# Side-chain swaps in a minibinder for a Sphingomonas head-tail connector protein

The target is a head-tail connector protein from Sphingomonas.

Target sequence: MTELVALSDIKNDLGLDPGATDQDARIKRLIKAARRSVEKRIGYSVVGDEPTIPVDDIDVVRQAICLIVATWFALPEGVSVDGRAGSAELPLGVSWLLDPVAKWAED

Starting binder: STEKEKRKERLQKIKIPVRVIILYLKFLQEVILHLIRKIEEEGGGGEEAIKILEEIYEILEELAEELEEVVEEIEKEMAQ

In silico complex, binder last:
């Protein structure tokens, strides 16, 4: 299963050394958590052989995942992303901005 | 050496929040492009709304460019 957002994309976005691997495991967990949170919010899947997200919406969702991961990565140590943090984990305003691409939205 | 490494680590901690802000601006730009496509798909009308959205898009791009210059300055400091 290949994530929509790659580890290398996040490291580039954050300006991290591509050869420094000490945060790789953490970033991979954040990518998975962010993708699951976004999928829950919008009601579409974005990974797998047959993702259900409309093709025209992929760019918004990709950028949202990148932003969410970067925001969580910047948090001080001691703040964690866990399974109960789905709706509370999204940065302020991101969930509202995803409404136009949500399955249940009028637009 | 060790002081140089500690300074580099401190500058990295400042750089990351600035990069997060840049990503926020880019996310807003993607939302704007999506809204423009939706208005165009509805057929007819909406030219004024599209103009306003394009103006906002350009403002966000200018802000992102300014913040990227800040990141470049920070990276220059990190290399010293």
């Amino acid at each position: 299963m290949t994530e929509l957002v790659a580890l290398s994309d996040i490291k580039n976005d954050l300006g991290l050394d591509p050869g420094a691997t000490d945060q790789d495991a953490r970033i991979k967990r954040l990518i998975k958590a962010a993708r699951r949170s976004v999928e829950k919010r919008i009601g579409y899947s974005v990974v797998g052989d047959e993702p259900t997200i409309p093709v025209d919406d992929i760019d918004v969702v990709r950028q949202a995942i990148c932003l969410i991961v970067a925001t969580w990565f910047a948090l001080p140590e001691g703040v964690s992303v866990d399974g109960r943090a789905g709706s509370a984990e999204l940065p302020l305003g991101v969930s509202w901005l995803l409404d136009p691409v949500a399955k249940w939205a009028e637009d | 050496s060790t002081e140089k490494e500690k300074r580099k680590e401190r500058l990295q901690k400042i750089k990351i929040p600035v990069r997060v802000i840049i990503l926020y601006l880019k996310f807003l730009q993607e939302v704007i492009l999506h809204l423009i496509r939706k208005i165009e798909e509805e057929g007819g009308g909406g030219e004024e709304a599209i103009k306003i959205l394009e103006e906002i898009y350009e403002i966000l791009e200018e802000l992102a460019e300014e913040l990227e210059e800040v990141v470049e300055e920070i990276e220059k400091e990190m290399a010293q």

All structures and binding changes here are computed, not measured in a laboratory.

## Leu23Gln

Q: Leu23, in the binder's first helix, rests against target Asp13 and Leu67. Is Leu23Gln predicted to strengthen or weaken binding?

A: Predicted to weaken it. Glutamine keeps both neighbours and hydrogen-bonds to target Gln63, but contacts with target Gly15 and Phe73 disappear. A polar amide probably suits Leu67 less well. The starting design remains the parent, the best design so far, on which each candidate is built.

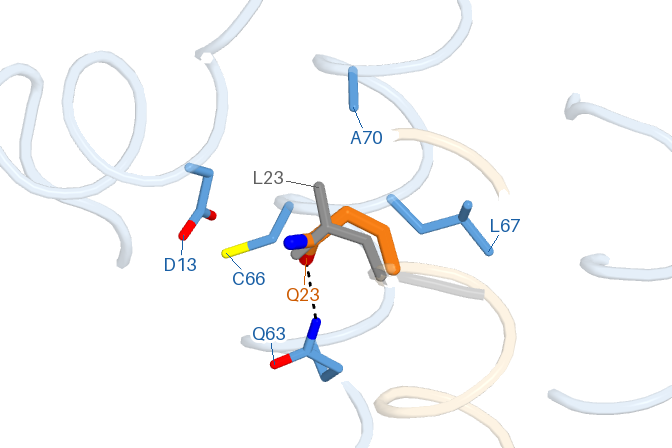
Leu23Gln near target Asp13, Gln63 and Leu67, with the old side chain gray, the new one orange and target residues blue. Throughout, dashed lines are the polar contacts of just the one model drawn; the discussion ignores those that don't recur across predictions.

## Phe27Thr and His34Lys

Q: Binder Phe27 covers target Gln63, Ala64, Leu67, Val94, Leu97 and Leu98. Binder His34 hydrogen-bonds to target Asp57 and touches Val60, Pro100 and Val101. Do Phe27Thr and His34Lys strengthen the modelled hold?

A: No, predicted binding gets much weaker. Threonine hydrogen-bonds to Gln63 but loses Ala64, Val94 and Leu98, while lysine keeps only Val60. Lost nonpolar contact at either site could be responsible.

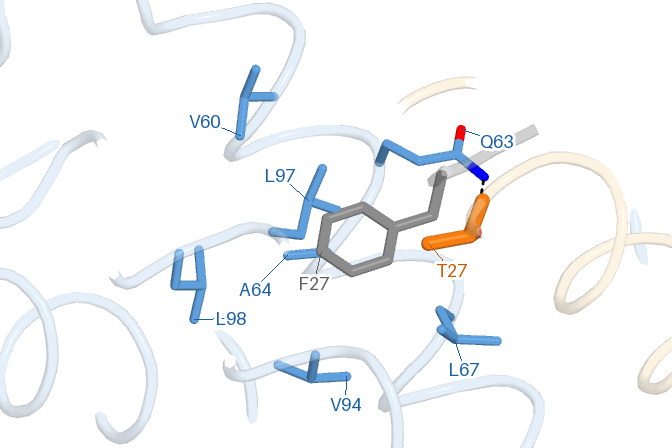
Phe27Thr with target Gln63, Ala64, Leu67 and Leu97.

## Phe27Leu

Q: The parent's Phe27 still spans that largely nonpolar target patch. Compared with the parent, does Phe27Leu have improved predicted binding?

A: Yes, predicted binding improves, and this candidate becomes the parent. Leucine keeps target Gln63, Ala64, Leu67 and Leu97, giving up Val94 and Leu98. The backbone of binder Leu23 now hydrogen-bonds to Gln63, suggesting that the smaller side chain lets the helix seat better.

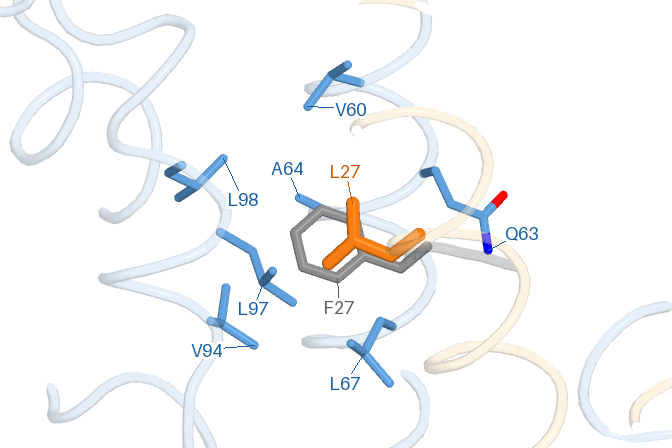
Phe27Leu with target Gln63, Ala64, Leu67 and Leu97.

## Ile59Ser and Leu63Arg

Q: Ile59 and Leu63, in the binder's second helix, have no lasting contact with the target. How would you characterise the predicted effect of Ile59Ser with Leu63Arg?

A: Unfavourable: predicted binding suffers. Neither replacement engages the target, yet binder Ile16 loses target Phe73, and binder Val31 loses target Leu97. Polar residues here may disturb how the binder's helices support each other.

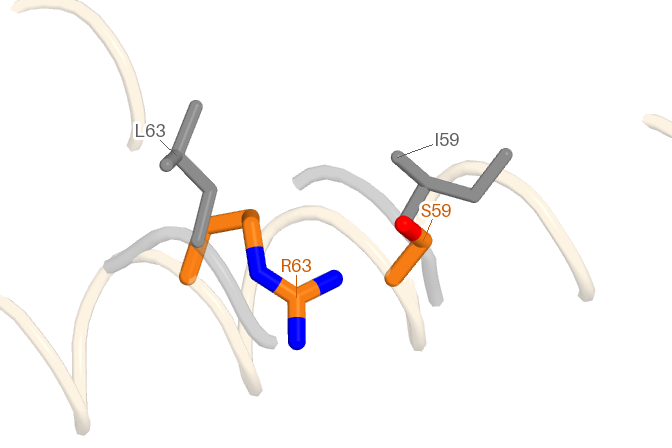
Ile59Ser and Leu63Arg, with no target residue near enough to draw.

## Lys15Thr and Leu27Ile

Q: Binder Lys15 hydrogen-bonds to the backbone of target Gly15, and binder Leu27 contacts target Gln63, Ala64, Leu67 and Leu97. Do Lys15Thr and Leu27Ile improve predicted binding?

A: No, they make it far worse, and the binder shifts position. Thr15 makes no stable contact, and Ile27 keeps only Leu67 and Leu97. Isoleucine branches close to the backbone and may fit poorly, though the other swap could also be responsible.

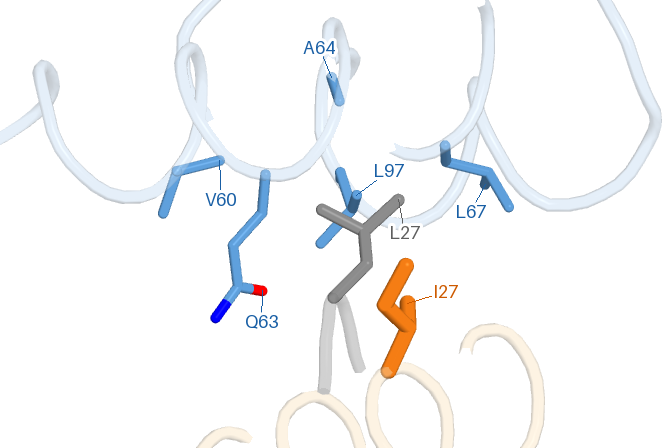
Leu27Ile with target Gln63, Ala64, Leu67 and Leu97.

## Lys26Arg

Q: Binder Lys26 leans on target Gln63. Is Lys26Arg predicted to strengthen or weaken binding?

A: Neither; predicted binding stays about the same, and the parent keeps lysine. Arginine makes the same contact, so either long, positive side chain seems to serve.

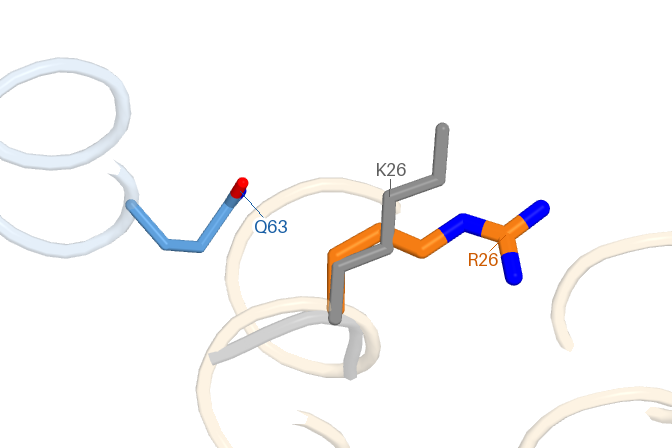
Lys26Arg beside target Gln63.

## Glu73Lys

Q: Glu73, in the binder's second helix, has no regular partner on the target. Does Glu73Lys strengthen the modelled hold?

A: No, predicted binding gets weaker. Lysine finds no partner either, while binder Lys15 and Ile16 lose target Gly15 and Phe73, respectively. The charge reversal may act indirectly; contacts at the swapped position do not explain the result.

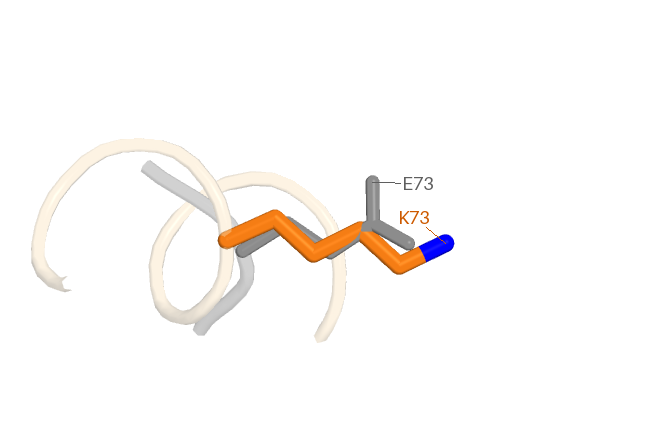
Glu73Lys, with no target residue in drawing range.

## Glu30Tyr

Q: Binder Glu30 lies against target Val60 and Gln63, near the similarly negative Asp59. Compared with the parent, does Glu30Tyr have improved predicted binding?

A: No, predicted binding declines sharply, and the binder cannot be placed reliably. Tyrosine removes a possible repulsion, but its ring may be too bulky. Without a dependable structure, that remains a guess.

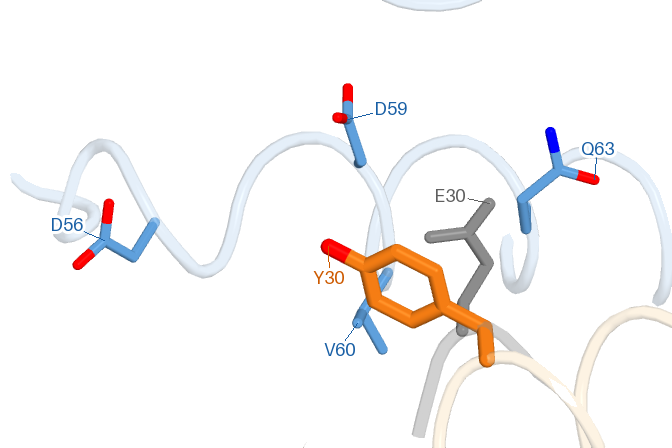
Glu30Tyr near target Asp59, Val60 and Gln63.

## Tyr24His and Ile32Ala

Q: Binder Tyr24 touches target Leu67 and hydrogen-bonds to the backbone of Leu92, while binder Ile32 has no consistent target contact. What is the predicted effect of Tyr24His with Ile32Ala?

A: Unfavourable: predicted binding suffers. Histidine keeps Leu67 but loses the hydrogen bond, probably for lack of reach. Ala32 also stays off the target, though it could affect the binder's own packing.

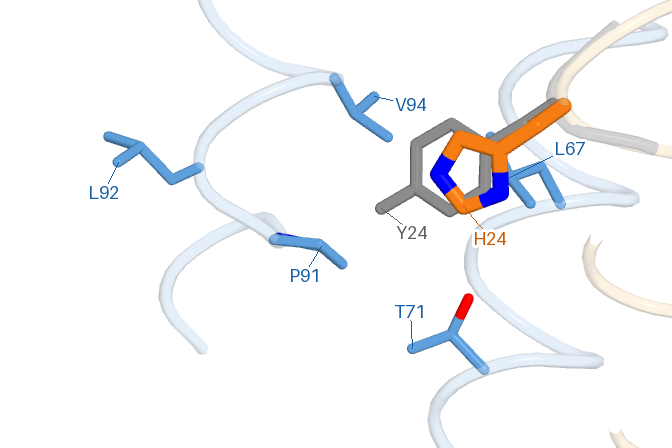
Tyr24His with target Leu67, Pro91 and Leu92.

## Leu23Arg

Q: Binder Leu23 contacts target Asp13 and Leu67, with its backbone hydrogen-bonded to Gln63. Does Leu23Arg improve predicted binding?

A: No, it makes it much worse. Arginine forms a salt bridge with Asp13, hydrogen-bonds to Gln63 and adds target Cys66, but binder Arg19 loses target Gly15, and binder Lys26 loses Gln63. As with glutamine, new polar bonds apparently cannot replace leucine's compact, nonpolar fit.

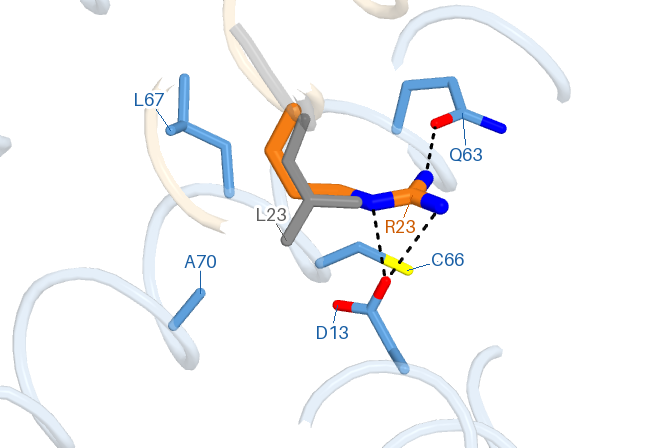
Leu23Arg among target Asp13, Gln63, Cys66 and Leu67.

## Arg19Pro

Q: Arg19, in the binder's first helix, lies along target Leu14 and Gly15. Is Arg19Pro predicted to strengthen or weaken binding?

A: Predicted to weaken it greatly. Proline only grazes target Asp13, and the hydrogen bonds from binder Lys15 and Leu23 vanish. It lacks arginine's reach and, having no backbone NH, may also distort the helix.

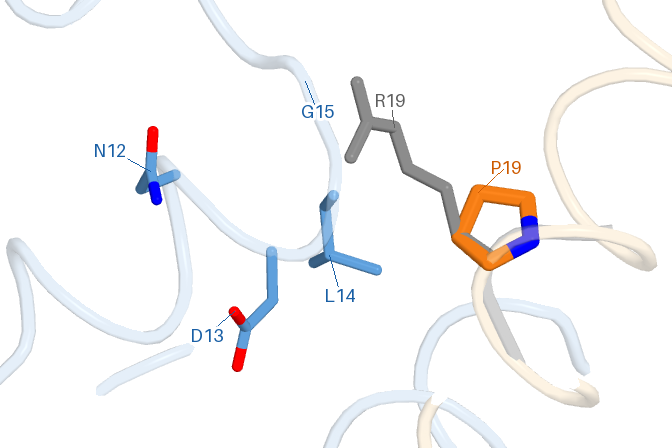
Arg19Pro beside target Asp13, Leu14 and Gly15.

## Val20Ile and Leu28Ile

Q: Binder Val20 touches target Ala70, and binder Leu28 touches target Leu97. Do Val20Ile and Leu28Ile strengthen the modelled hold?

A: Yes, they strengthen predicted binding, and both pass into the new parent. Ile20 reaches target Thr71 as well as Ala70, and Ile28 keeps Leu97, although binder Ile16 loses target Phe73. The extra carbon at position 20 may fill space better, but neither swap is tested alone.

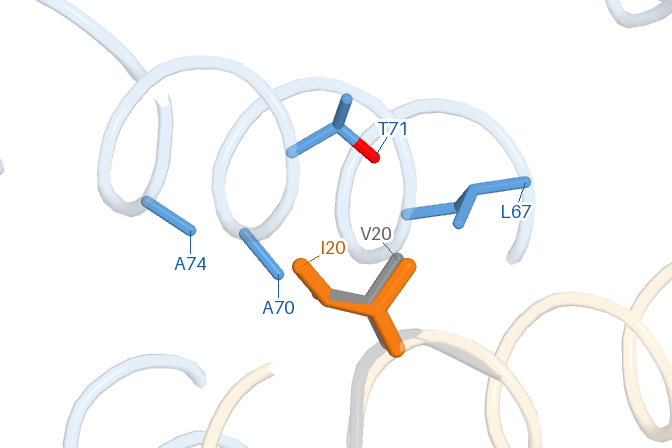
Val20Ile with target Leu67, Ala70, Thr71 and Ala74.

## Arg19Pro with Ile20 and Ile28 in place

Q: In this parent, binder Arg19 contacts target Leu14 and Gly15 and hydrogen-bonds to the backbone of Asp13. Does the Arg19Pro version have improved predicted binding?

A: No, predicted binding declines. Proline again only brushes Asp13. Binder Leu23 gains target Cys66, but that seems insufficient to replace arginine's contacts.

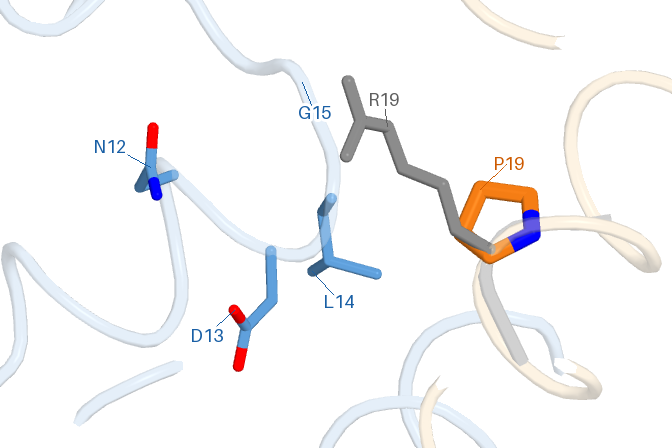
Arg19Pro near target Asn12, Asp13, Leu14 and Gly15.

## Arg19Tyr and Tyr24Leu

Q: Binder Arg19 and Tyr24 hydrogen-bond to the target backbone at Asp13 and Leu92, respectively. How would you characterise the predicted effect of Arg19Tyr with Tyr24Leu?

A: Very unfavourable: predicted binding suffers badly. Tyr19 touches only Asp13, and Leu24 only target Leu67. Both hydrogen bonds are gone, a plausible cause, although the share of each swap is unknown.

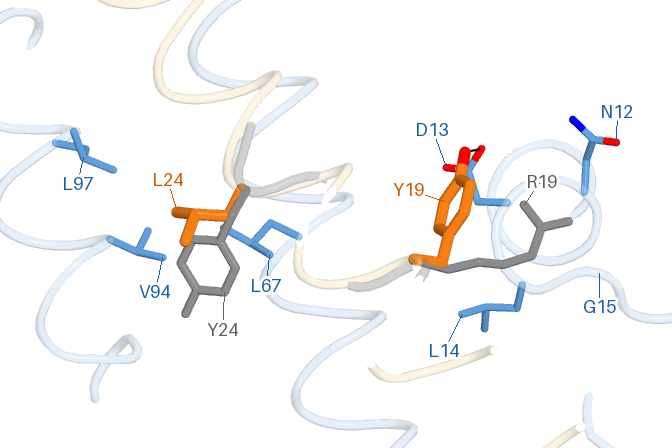
Arg19Tyr and Tyr24Leu with target Asp13, Leu14, Gly15 and Leu67.

## Arg19Leu and Ile20Glu

Q: Binder Arg19 engages target Asp13, Leu14 and Gly15, while binder Ile20 sits on target Ala70 and Thr71. Do Arg19Leu and Ile20Glu improve predicted binding?

A: No, they make it far worse. Leucine retains only Leu14, and glutamate merely skims target Leu67, Ala70, Thr71 and Ala74. Losing arginine's hydrogen bond and placing charge against a mostly nonpolar surface could both contribute.

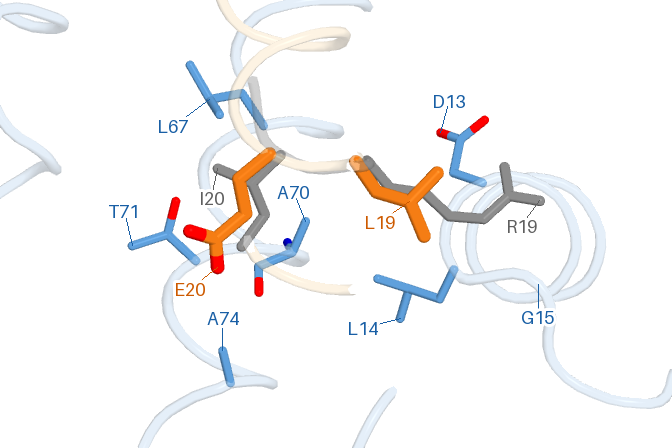
Arg19Leu and Ile20Glu with target Asp13, Leu14, Ala70 and Thr71.

## Ile20Glu and Leu23Glu

Q: Binder Ile20 covers target Ala70 and Thr71, and binder Leu23 meets target Asp13, Gln63 and Leu67. Are Ile20Glu and Leu23Glu predicted to strengthen or weaken binding?

A: Predicted to weaken it severely, with no trustworthy bound arrangement. Burying carboxylates is generally costly, and Glu23 might also repel Asp13.

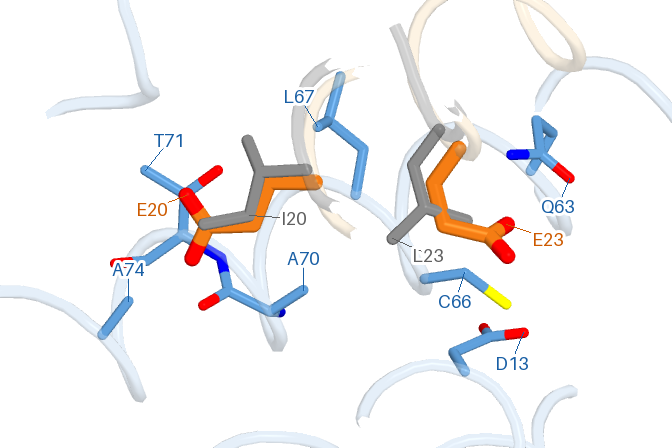
Ile20Glu and Leu23Glu laid onto the parent's pose, near target Asp13, Leu67, Ala70 and Thr71.

## Pro17Gly and His34Thr

Q: Binder Pro17 makes no persistent target contact. Binder His34 hydrogen-bonds to target Asp57 and the backbone of Pro100, and touches Val101. Do Pro17Gly and His34Thr strengthen the modelled hold?

A: Yes, they strengthen predicted binding, and this candidate becomes the parent. Gly17 stays off the target, and Thr34 only lightly meets Asp57, Val60, Pro100 and Val101, so contacts do not explain the gain. Removing proline may relax the helix, or threonine may ease crowding.

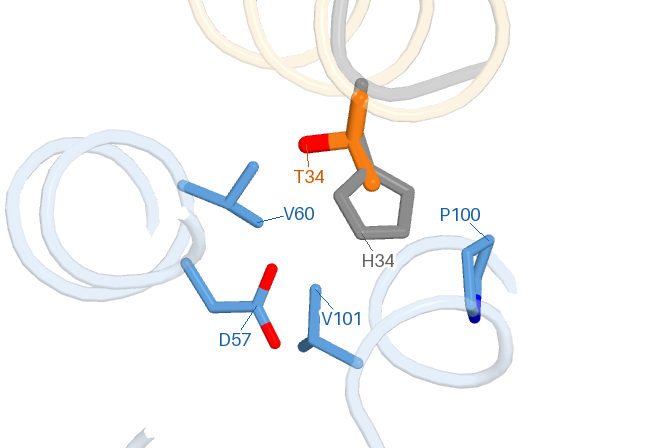
His34Thr with target Asp57, Val60, Pro100 and Val101.

## Leu27Phe and Thr34Tyr

Q: Binder Leu27 now contacts target Gln63, Ala64 and Leu97, while binder Thr34 grazes the area around target Pro100. Does the version with Leu27Phe and Thr34Tyr have improved predicted binding?

A: No, predicted binding declines. Phenylalanine adds target Leu67, Val94 and Leu98, and tyrosine hydrogen-bonds to Pro100's backbone and touches Val101. However, binder Leu23 loses its backbone bond to Gln63, binder Leu35 loses Pro100, and binder Arg37 stops resting on target Asp56. The rings may prop the helix away, consistent with leucine's earlier advantage at position 27.

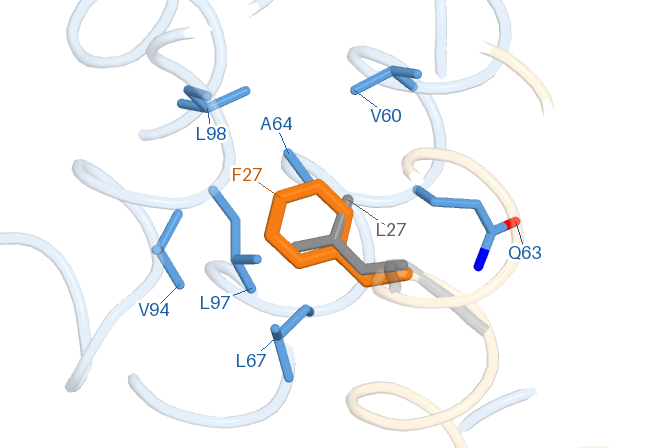
Leu27Phe with target Gln63, Leu67, Val94, Leu97 and Leu98.

## Lys26Pro and Lys38Glu

Q: Binder Lys26 rests on target Gln63, and binder Lys38 just brushes target Pro100. What is the predicted effect of Lys26Pro with Lys38Glu?

A: Very unfavourable: predicted binding falls steeply, and no credible complex emerges. Proline could kink the middle of the binding helix, while glutamate adds negative charge near an acidic part of the target. Either might be the cause.

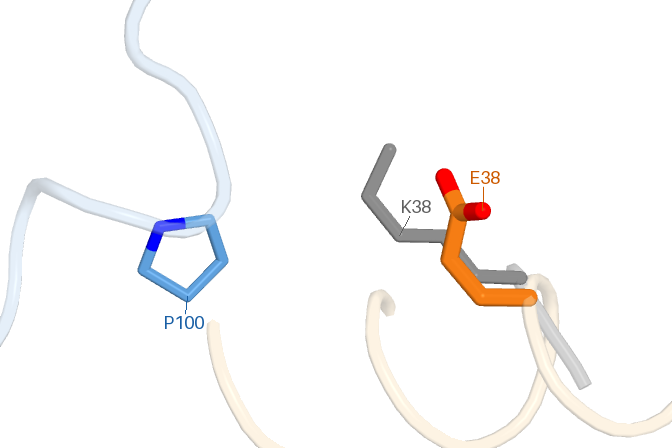
Lys38Glu laid onto the parent's pose, beside target Pro100.

## What the target wants from a binder

The best design carries Pro17Gly, Val20Ile, Phe27Leu, Leu28Ile and His34Thr. It is predicted to bind far better than the start, with a confidently modelled interface.

Final binder: STEKEKRKERLQKIKIGVRIIILYLKLIQEVILTLIRKIEEEGGGGEEAIKILEEIYEILEELAEELEEVVEEIEKEMAQ

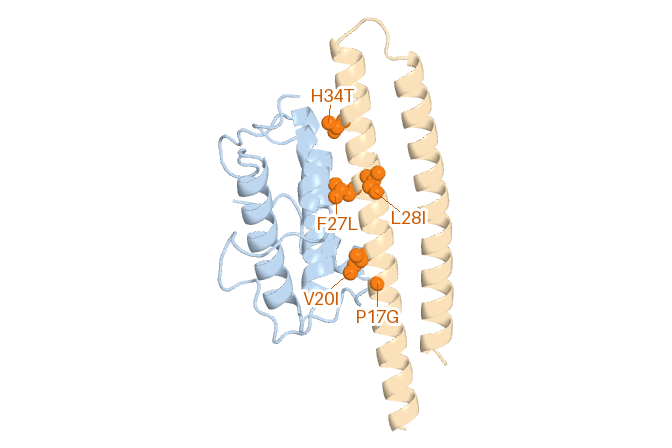
The whole final complex, with the target pale blue, the binder pale orange and side chains that differ from the start as orange spheres.

The predictions favour an intact first helix with medium-sized nonpolar side chains along its binding face. Binder Ile20 covers target Ala70, Leu23 meets target Asp13, Cys66 and Leu67, and Leu27 fits against target Gln63, Ala64 and Leu97. Binder Ile28 and Val31 also contact Leu97, and Leu35 meets target Pro100. Of these, only the leucines at 23 and 27 are supported by single swaps.

They also favour polar side chains that reach the target's backbone, with binder Arg19 bonding to Asp13 and Tyr24 to Leu92. Binder Arg37 bonds similarly to Asp56 but is untested. Position 26 accepts lysine or arginine, and small threonine suffices at 34, at least alongside Gly17.

The predictions argue against polar or charged residues at binder position 23, phenylalanine at 27, tyrosine at 30 and proline at 19. Evidence from paired swaps also cautions against glutamate at 20, proline at 26 and polar replacements for the second helix's Ile59 and Leu63. Throughout, a good fit of the whole helix appears to matter more than added contacts at any one residue.